Interviewer: The target is the ATP-cone domain of the transcriptional repressor NrdR from Syntrophotalea carbinolica.

Its sequence is: PLIIKKDARRQPFDRKKVIGGIQRACEKRPVSIATIEKIVDTLERQLQESGEREIESKIIGQAVMDALHDLDQVAYVRFASVYRQFKDINE

The starting minibinder, 65 residues long, is: SDIADQMAEYVVKVINSKDRKKVLRDLRKASKEIHNIVVQVLNDFIEKAGSLDNTEKFKEKYVDF

Co-folded model of the target and the binder:
Amino acid sequence: PLIIKKDARRQPFDRKKVIGGIQRACEKRPVSIATIEKIVDTLERQLQESGEREIESKIIGQAVMDALHDLDQVAYVRFASVYRQFKDINE
Amino acid sequence: SDIADQMAEYVVKVINSKDRKKVLRDLRKASKEIHNIVVQVLNDFIEKAGSLDNTEKFKEKYVDF
């Protein structure tokens, strides 16, 4: 599906960007790359199963936060603090 | 409510404070556990962006989907 940015641009879903963001949140944490890839595989499957052709980027951000919340507290805090307070720079 | 959400809110509060040292001192008095994680996250950001004032680098690196 296409990802709708805050400025209304459309870009294809890029799993590498999502993996990269999660990897940065999990830096120096006991979280394997295999676990991160599994999270992103699950997200991709959910987006495909939704049937929606276009998905707002905030939906992806919330899904990542939900996954990290159950995975690693420090990684969650890193990601959530950026996402929640700096998420709207382009708004 | 959720302690992890409180930690994230404190990270943002420190970044946006005009007196970051005071916020961190008050936090340490209230909860050493929350303080230690908040400091760890802030140090990670400084390492990656050079300064807590470089917020655009945080957004691009973490949440640009």

Where does it sit?

Designer: On a mostly helical site, along the target's stretch from His69 to Phe86 and beside the helix carrying target Val18 and Arg24. All structures and binding effects here are computed predictions, not measurements.

Interviewer: Sort the binder mutation Phe45Thr into one of three bins: stronger binder, weaker binder, or no change.

Designer: A far weaker binder, as predicted. Phe45, in binder helix 3, rests against target Arg78 and Val82. Small, polar threonine probably cannot fill that space, though the mutant has no reliable pose to inspect.

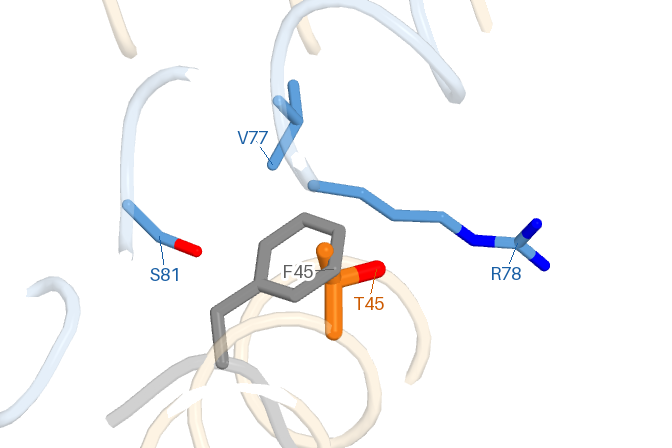
Phe45Thr near target Val77, Arg78 and Ser81, with the old binder overlaid on the new pose, the old side chain gray, the new orange and target residues blue. These views use one predicted model apiece and draw its polar contacts as dashes; some don't hold up in repeat predictions, and the text doesn't count them.

Interviewer: Does Val41Tyr/Phe65Tyr make the starting design a weaker binder?

Designer: Yes, it is predicted to be far weaker. Binder Val41 lies against target Val77 and Arg78, while the binder's terminal Phe65 nestles among target Val18, Ile60, Gly61 and Phe79. Crowding at 41 or a buried hydroxyl at 65 could be responsible, but the new pose is uncertain.

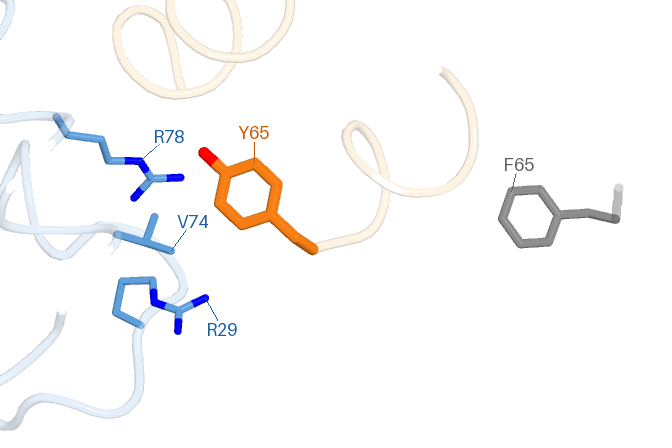
Phe65Tyr with target Arg29, Val74 and Arg78, the old binder overlaid on the new pose.

Interviewer: Is Lys48Glu/Phe58Leu an upgrade over the start?

Designer: Yes, a predicted upgrade, and both mutations carry forward. Binder position 48 trades a salt bridge with target Glu27 for a like-charge pairing. In binder helix 4, Leu58 keeps target Val82 but loses Phe86. Binder Tyr62 gains target Arg78 and Phe79, but the mutated residues' own contacts don't explain the improvement.

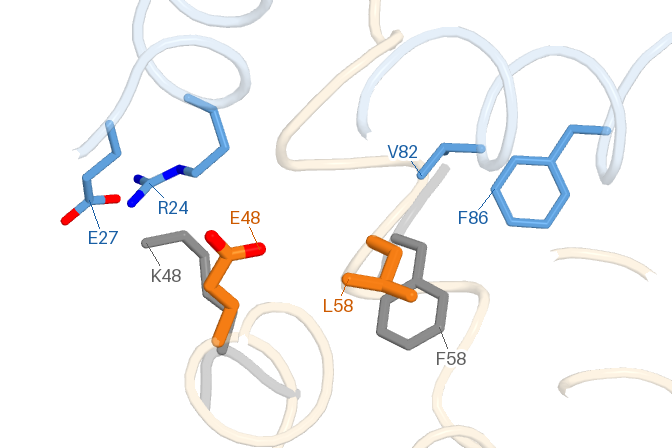
Lys48Glu/Phe58Leu with target Arg24, Glu27, Val82 and Phe86.

Interviewer: Does Asp2Ser/Ala4Pro/Asp5Gln/Ile37Leu lose or gain affinity relative to the best design so far?

Designer: Neither, in the predictions, so it is set aside. Binder Ser2 hydrogen-bonds to target His69, Pro4 adds target His69 and Gln73, and Leu37 reaches target Gln73, Val74 and Val77. Losing binder Asp5's salt bridge to target Arg84 may offset those gains.

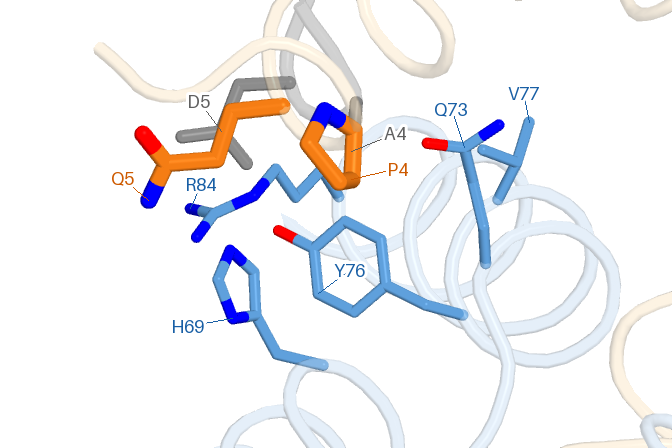
Ala4Pro/Asp5Gln with target His69, Gln73, Tyr76 and Arg84.

Interviewer: Does Phe65Trp weaken the interaction?

Designer: No, the modelled interaction is essentially unaffected, and Phe65 stays. Tryptophan keeps the backbone hydrogen bond to target Lys5 and still meets target Val18, Ile60 and Phe79. This hydrophobic patch seems to accept either ring.

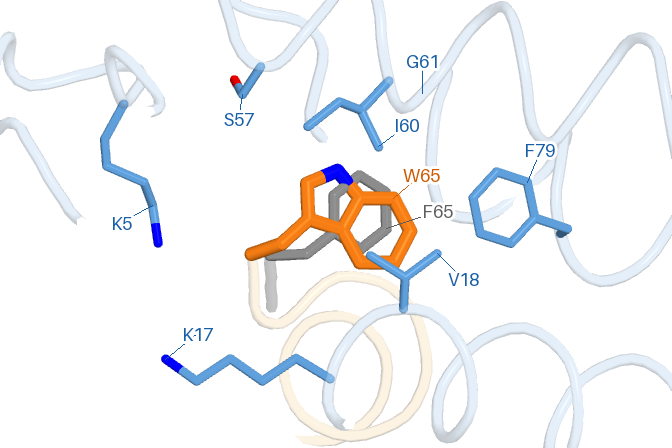
Phe65Trp with target Lys5, Val18, Ile60 and Phe79.

Interviewer: Would ordering Met7Leu/Phe45Leu give me a better binder?

Designer: No, expect a worse one. Leu7, in binder helix 1, touches target Gln73 and Val77 just as methionine does. Leu45 holds target Val82 but lets go of Arg78. An aromatic face suits an arginine neighbour, so I suspect the missing ring, though neither mutation is isolated.

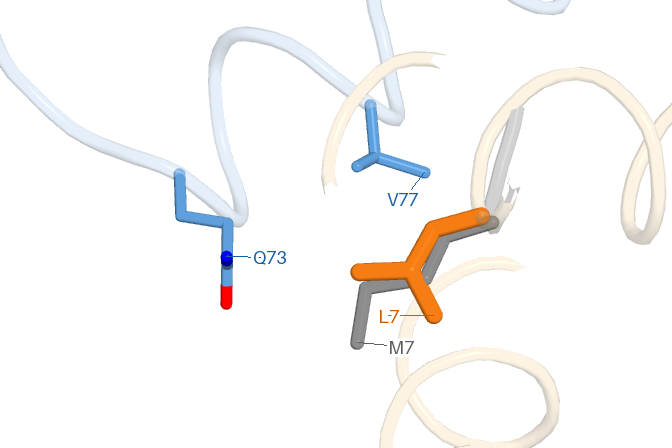
Met7Leu with target Gln73 and Val77.

Interviewer: Which bin takes Asp2Ser/Ala4Pro/Asp5Gln/Lys61Leu: stronger, weaker, or no change?

Designer: Stronger by prediction, making it the best design so far. Binder Ser2 and Pro4 again engage target His69, while Gln5 leans on target Tyr76. Leu61 keeps contact with target Arg24 without placing a positive charge beside it. Since the other three mutations make no difference alongside Ile37Leu, relief of that repulsion is a plausible contributor.

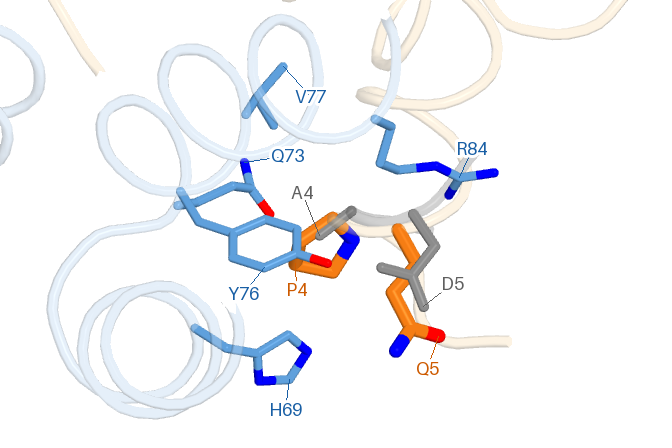
Ala4Pro/Asp5Gln with target His69, Gln73, Tyr76 and Arg84.

Interviewer: Does Ser2Asn/Ala8Leu/Glu9Asn/Val12Asn make this a weaker binder?

Designer: Yes, computed binding is far weaker. Binder Asn2 loses the hydrogen bond to target His69, and Asn9 turns a salt bridge with target Arg84 into a hydrogen bond. Binder positions 8 and 12 both face target Ser81, where leucine may be too bulky and asparagine too polar. The blame can't be divided.

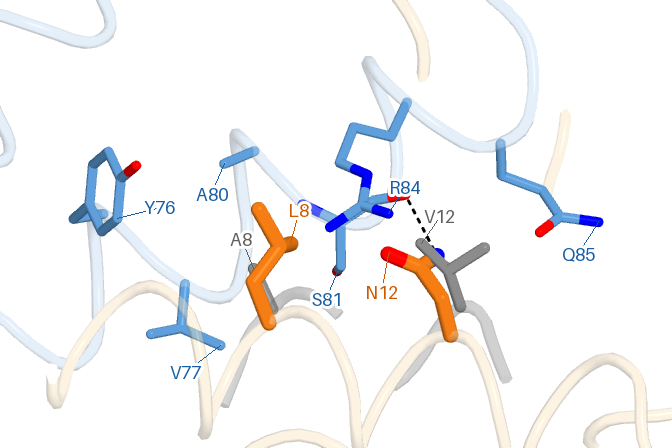
Ala8Leu/Val12Asn with target Val77, Ala80, Ser81 and Arg84.

Interviewer: Is Gln5Glu/Lys59Tyr an upgrade?

Designer: No, a predicted sideways move, so neither is kept. Binder position 5 still touches target Tyr76, and position 59 target Phe86. Neither the new charge nor the new ring finds an additional partner.

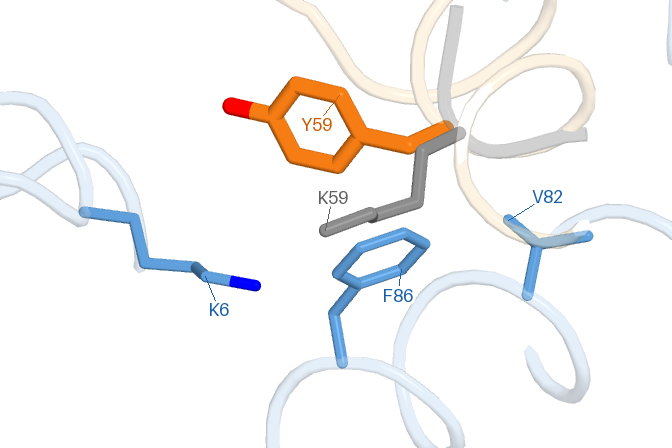
Lys59Tyr with target Lys6, Val82 and Phe86.

Interviewer: Does the Pro4Ala/Val12Ile/Ile37Leu/Lys59Tyr mutant lose or gain affinity?

Designer: Computed affinity stays level, so the design is left alone. Binder Ala4 gives up target His69 and Gln73, while Ile12 adds target Arg84 and Gln85, Leu37 meets target Val77, and Tyr59 adds target Lys6. Gains and losses may cancel.

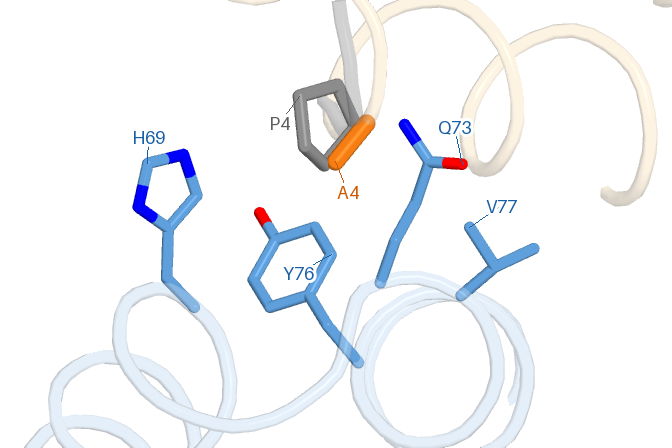
Pro4Ala with target His69, Gln73, Tyr76 and Val77.

Interviewer: Does Pro4Val/Tyr62Val weaken the interaction?

Designer: Yes, the predicted interaction weakens greatly. Binder Val4 keeps proline's partners. In the binder's tail, Tyr62 spans target Arg24, Ala25, Arg78, Phe79 and Val82, whereas valine retains only Val82 and meets target Phe86 and Lys87 instead. That points to the lost ring, without proving it.

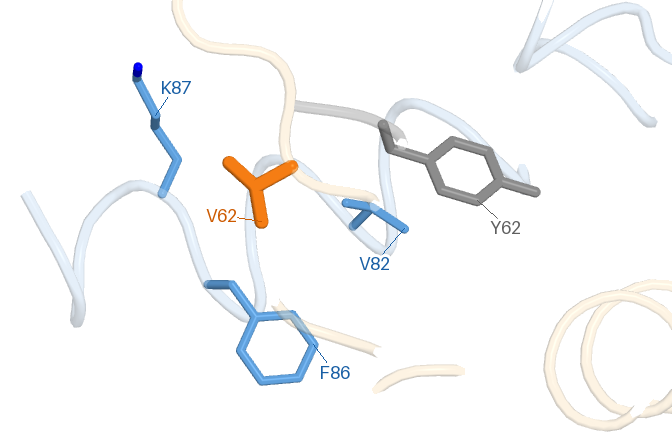
Tyr62Val with target Val82, Phe86 and Lys87, the old binder overlaid on the new pose.

Interviewer: Would ordering Ile37Leu alone give me a better binder?

Designer: No, expect an equivalent one, so Ile37 stays. From binder helix 3, isoleucine only grazes target Gln73 and Val74, while leucine settles against both and against target Val77. Fuller contact here apparently adds little.

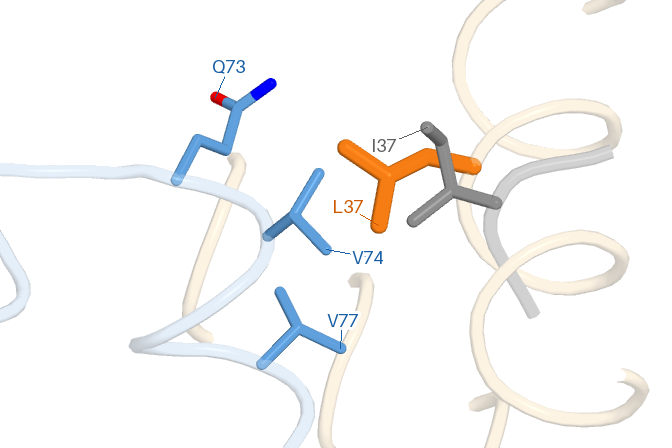
Ile37Leu with target Gln73, Val74 and Val77.

Interviewer: Sort Met7Ala: stronger, weaker, or no change?

Designer: Slightly stronger in the predictions, and it carries forward. Alanine keeps target Val77 and gives up Gln73. Elsewhere, binder Ile37 reaches target Val77, Glu48 forms a salt bridge with target Arg78, and Tyr62 leaves target Arg24 and Ala25. A small, helix-friendly residue may let the binder seat a little better.

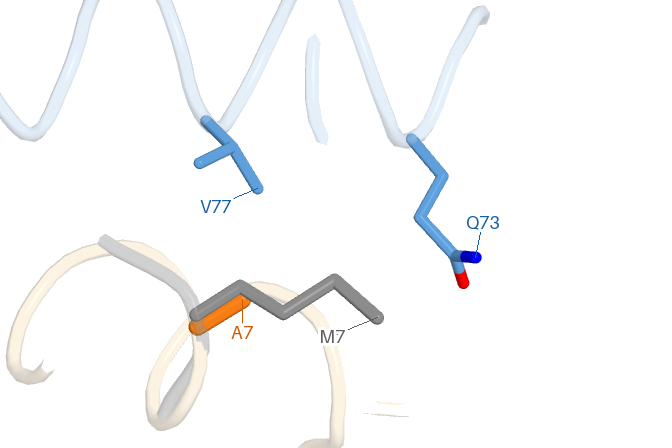
Met7Ala with target Gln73 and Val77.

Interviewer: Does Gln5Tyr/Val12Leu/Ile37Tyr/Phe65Ile make it a weaker binder?

Designer: Yes, far weaker as modelled. Binder Tyr5 moves from target Tyr76 to Arg84, Leu12 adds target Gln85, and Tyr37 hydrogen-bonds to target Gln73. Binder Ile65 loses the backbone bond to target Lys5 and much of the surrounding patch, including Ile60 and Val64. It may fill that space less well than a ring, though the other mutations could also hurt.

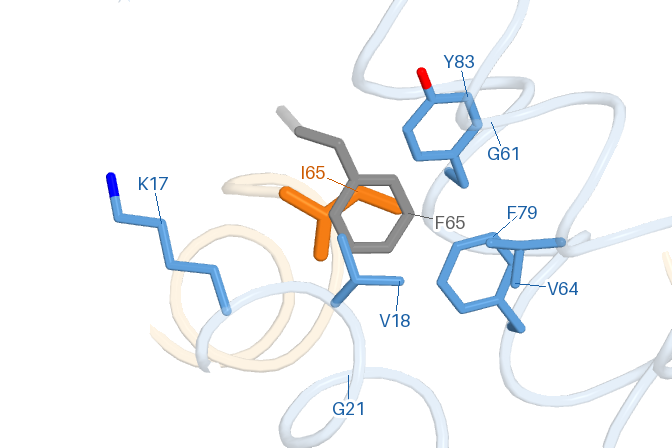
Phe65Ile with target Val18, Val64, Phe79 and Tyr83.

Interviewer: Is Ile3Glu/Gln5Glu/Val12Ile/Thr55Ile an upgrade over the best design so far?

Designer: No, it is computed to be a sideways move, and isn't kept. Binder Glu3 has no lasting partner, and Glu5 stays on target Tyr76. The isoleucines at 12 and 55 add target Arg84 and Gln85 respectively, with no evident net benefit.

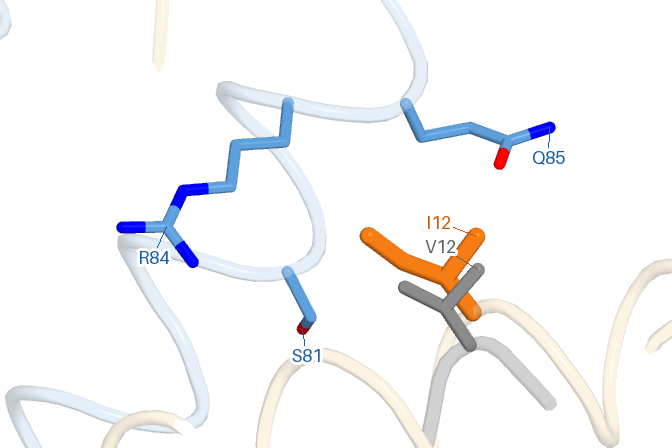
Val12Ile with target Ser81, Arg84 and Gln85.

Interviewer: Does Glu60Asp/Leu61Trp lose or gain affinity?

Designer: Neither gain nor loss is predicted, so both are dropped. Binder Asp60 makes a backbone hydrogen bond with target Arg24, and Trp61 covers target Arg24 and Arg78 as well as Val82. Binder Glu48 loses its salt bridge to target Arg78, which may even things out.

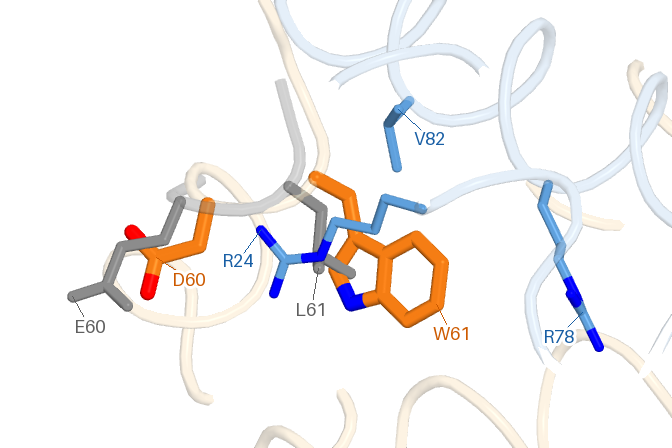
Glu60Asp/Leu61Trp with target Arg24, Arg78 and Val82.

Interviewer: Does Ala7Tyr/Asp44Gln/Tyr62Trp/Val63Asp weaken the interaction?

Designer: Yes, the modelled interaction weakens sharply. Binder Tyr7 puts bulk back beside target Gln73, and Gln44 replaces a salt bridge to target Arg78 with a hydrogen bond. Binder Trp62 shifts from target Tyr83, Phe86 and Lys87 toward target Arg24, with which binder Asp63 forms a salt bridge. The binder's N-terminal end also loses contacts, so no single cause stands out.

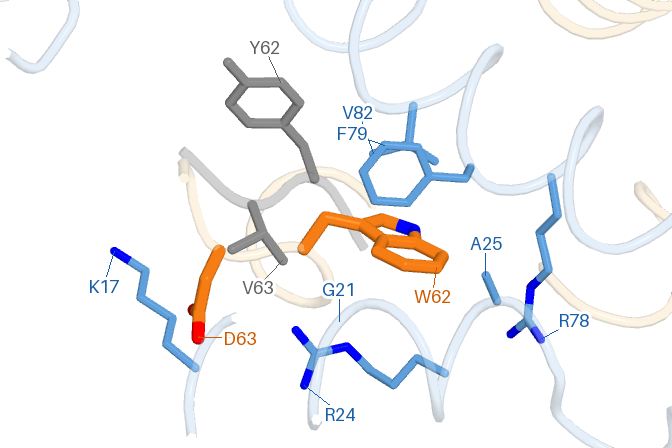
Tyr62Trp/Val63Asp with target Lys17, Arg24, Arg78 and Phe79.

Interviewer: Which design is best overall?

Designer: The one carrying Asp2Ser/Ala4Pro/Asp5Gln/Met7Ala/Lys48Glu/Phe58Leu/Lys61Leu. It has a confidently modelled interface and is predicted to bind far better than the start.

Its sequence is: SSIPQQAAEYVVKVINSKDRKKVLRDLRKASKEIHNIVVQVLNDFIEEAGSLDNTEKLKELYVDF

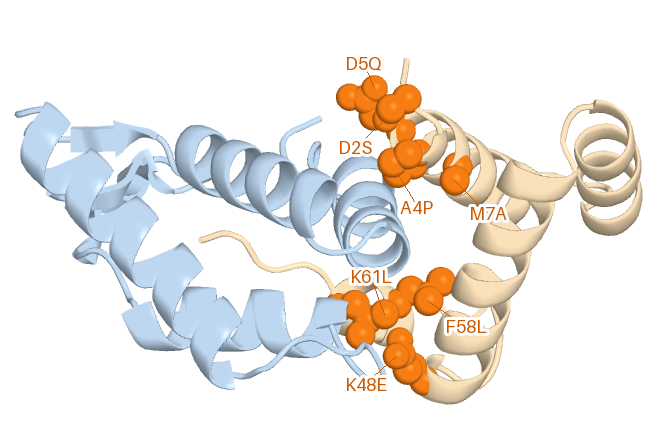
The final complex, with the target pale blue, the binder pale orange and side chains that differ from the start as orange spheres.

Interviewer: What does this target want from a binder?

Designer: The predictions favor aromatic anchors. Binder Phe45 against target Arg78 and Val82 is the clearest case. Binder position 65 takes phenylalanine or tryptophan against target Val18, Ile60 and Phe79, and binder Tyr62 beside target Val82 looks worth keeping, though that evidence comes from combined mutations.

Along binder helix 1, they favor compact residues: Pro4 on target Tyr76, alanines at 7 and 8 by target Val77, and valine or isoleucine at 12 on target Ser81. The preferred designs also keep acidic Asp44 beside target Arg78 and an uncharged residue at binder position 61.

They disfavor shrinking the anchors, and combinations that put bulk at binder positions 7, 8 or 41 fare badly. Extra contact from Leu37 or Tyr59 brings no predicted gain.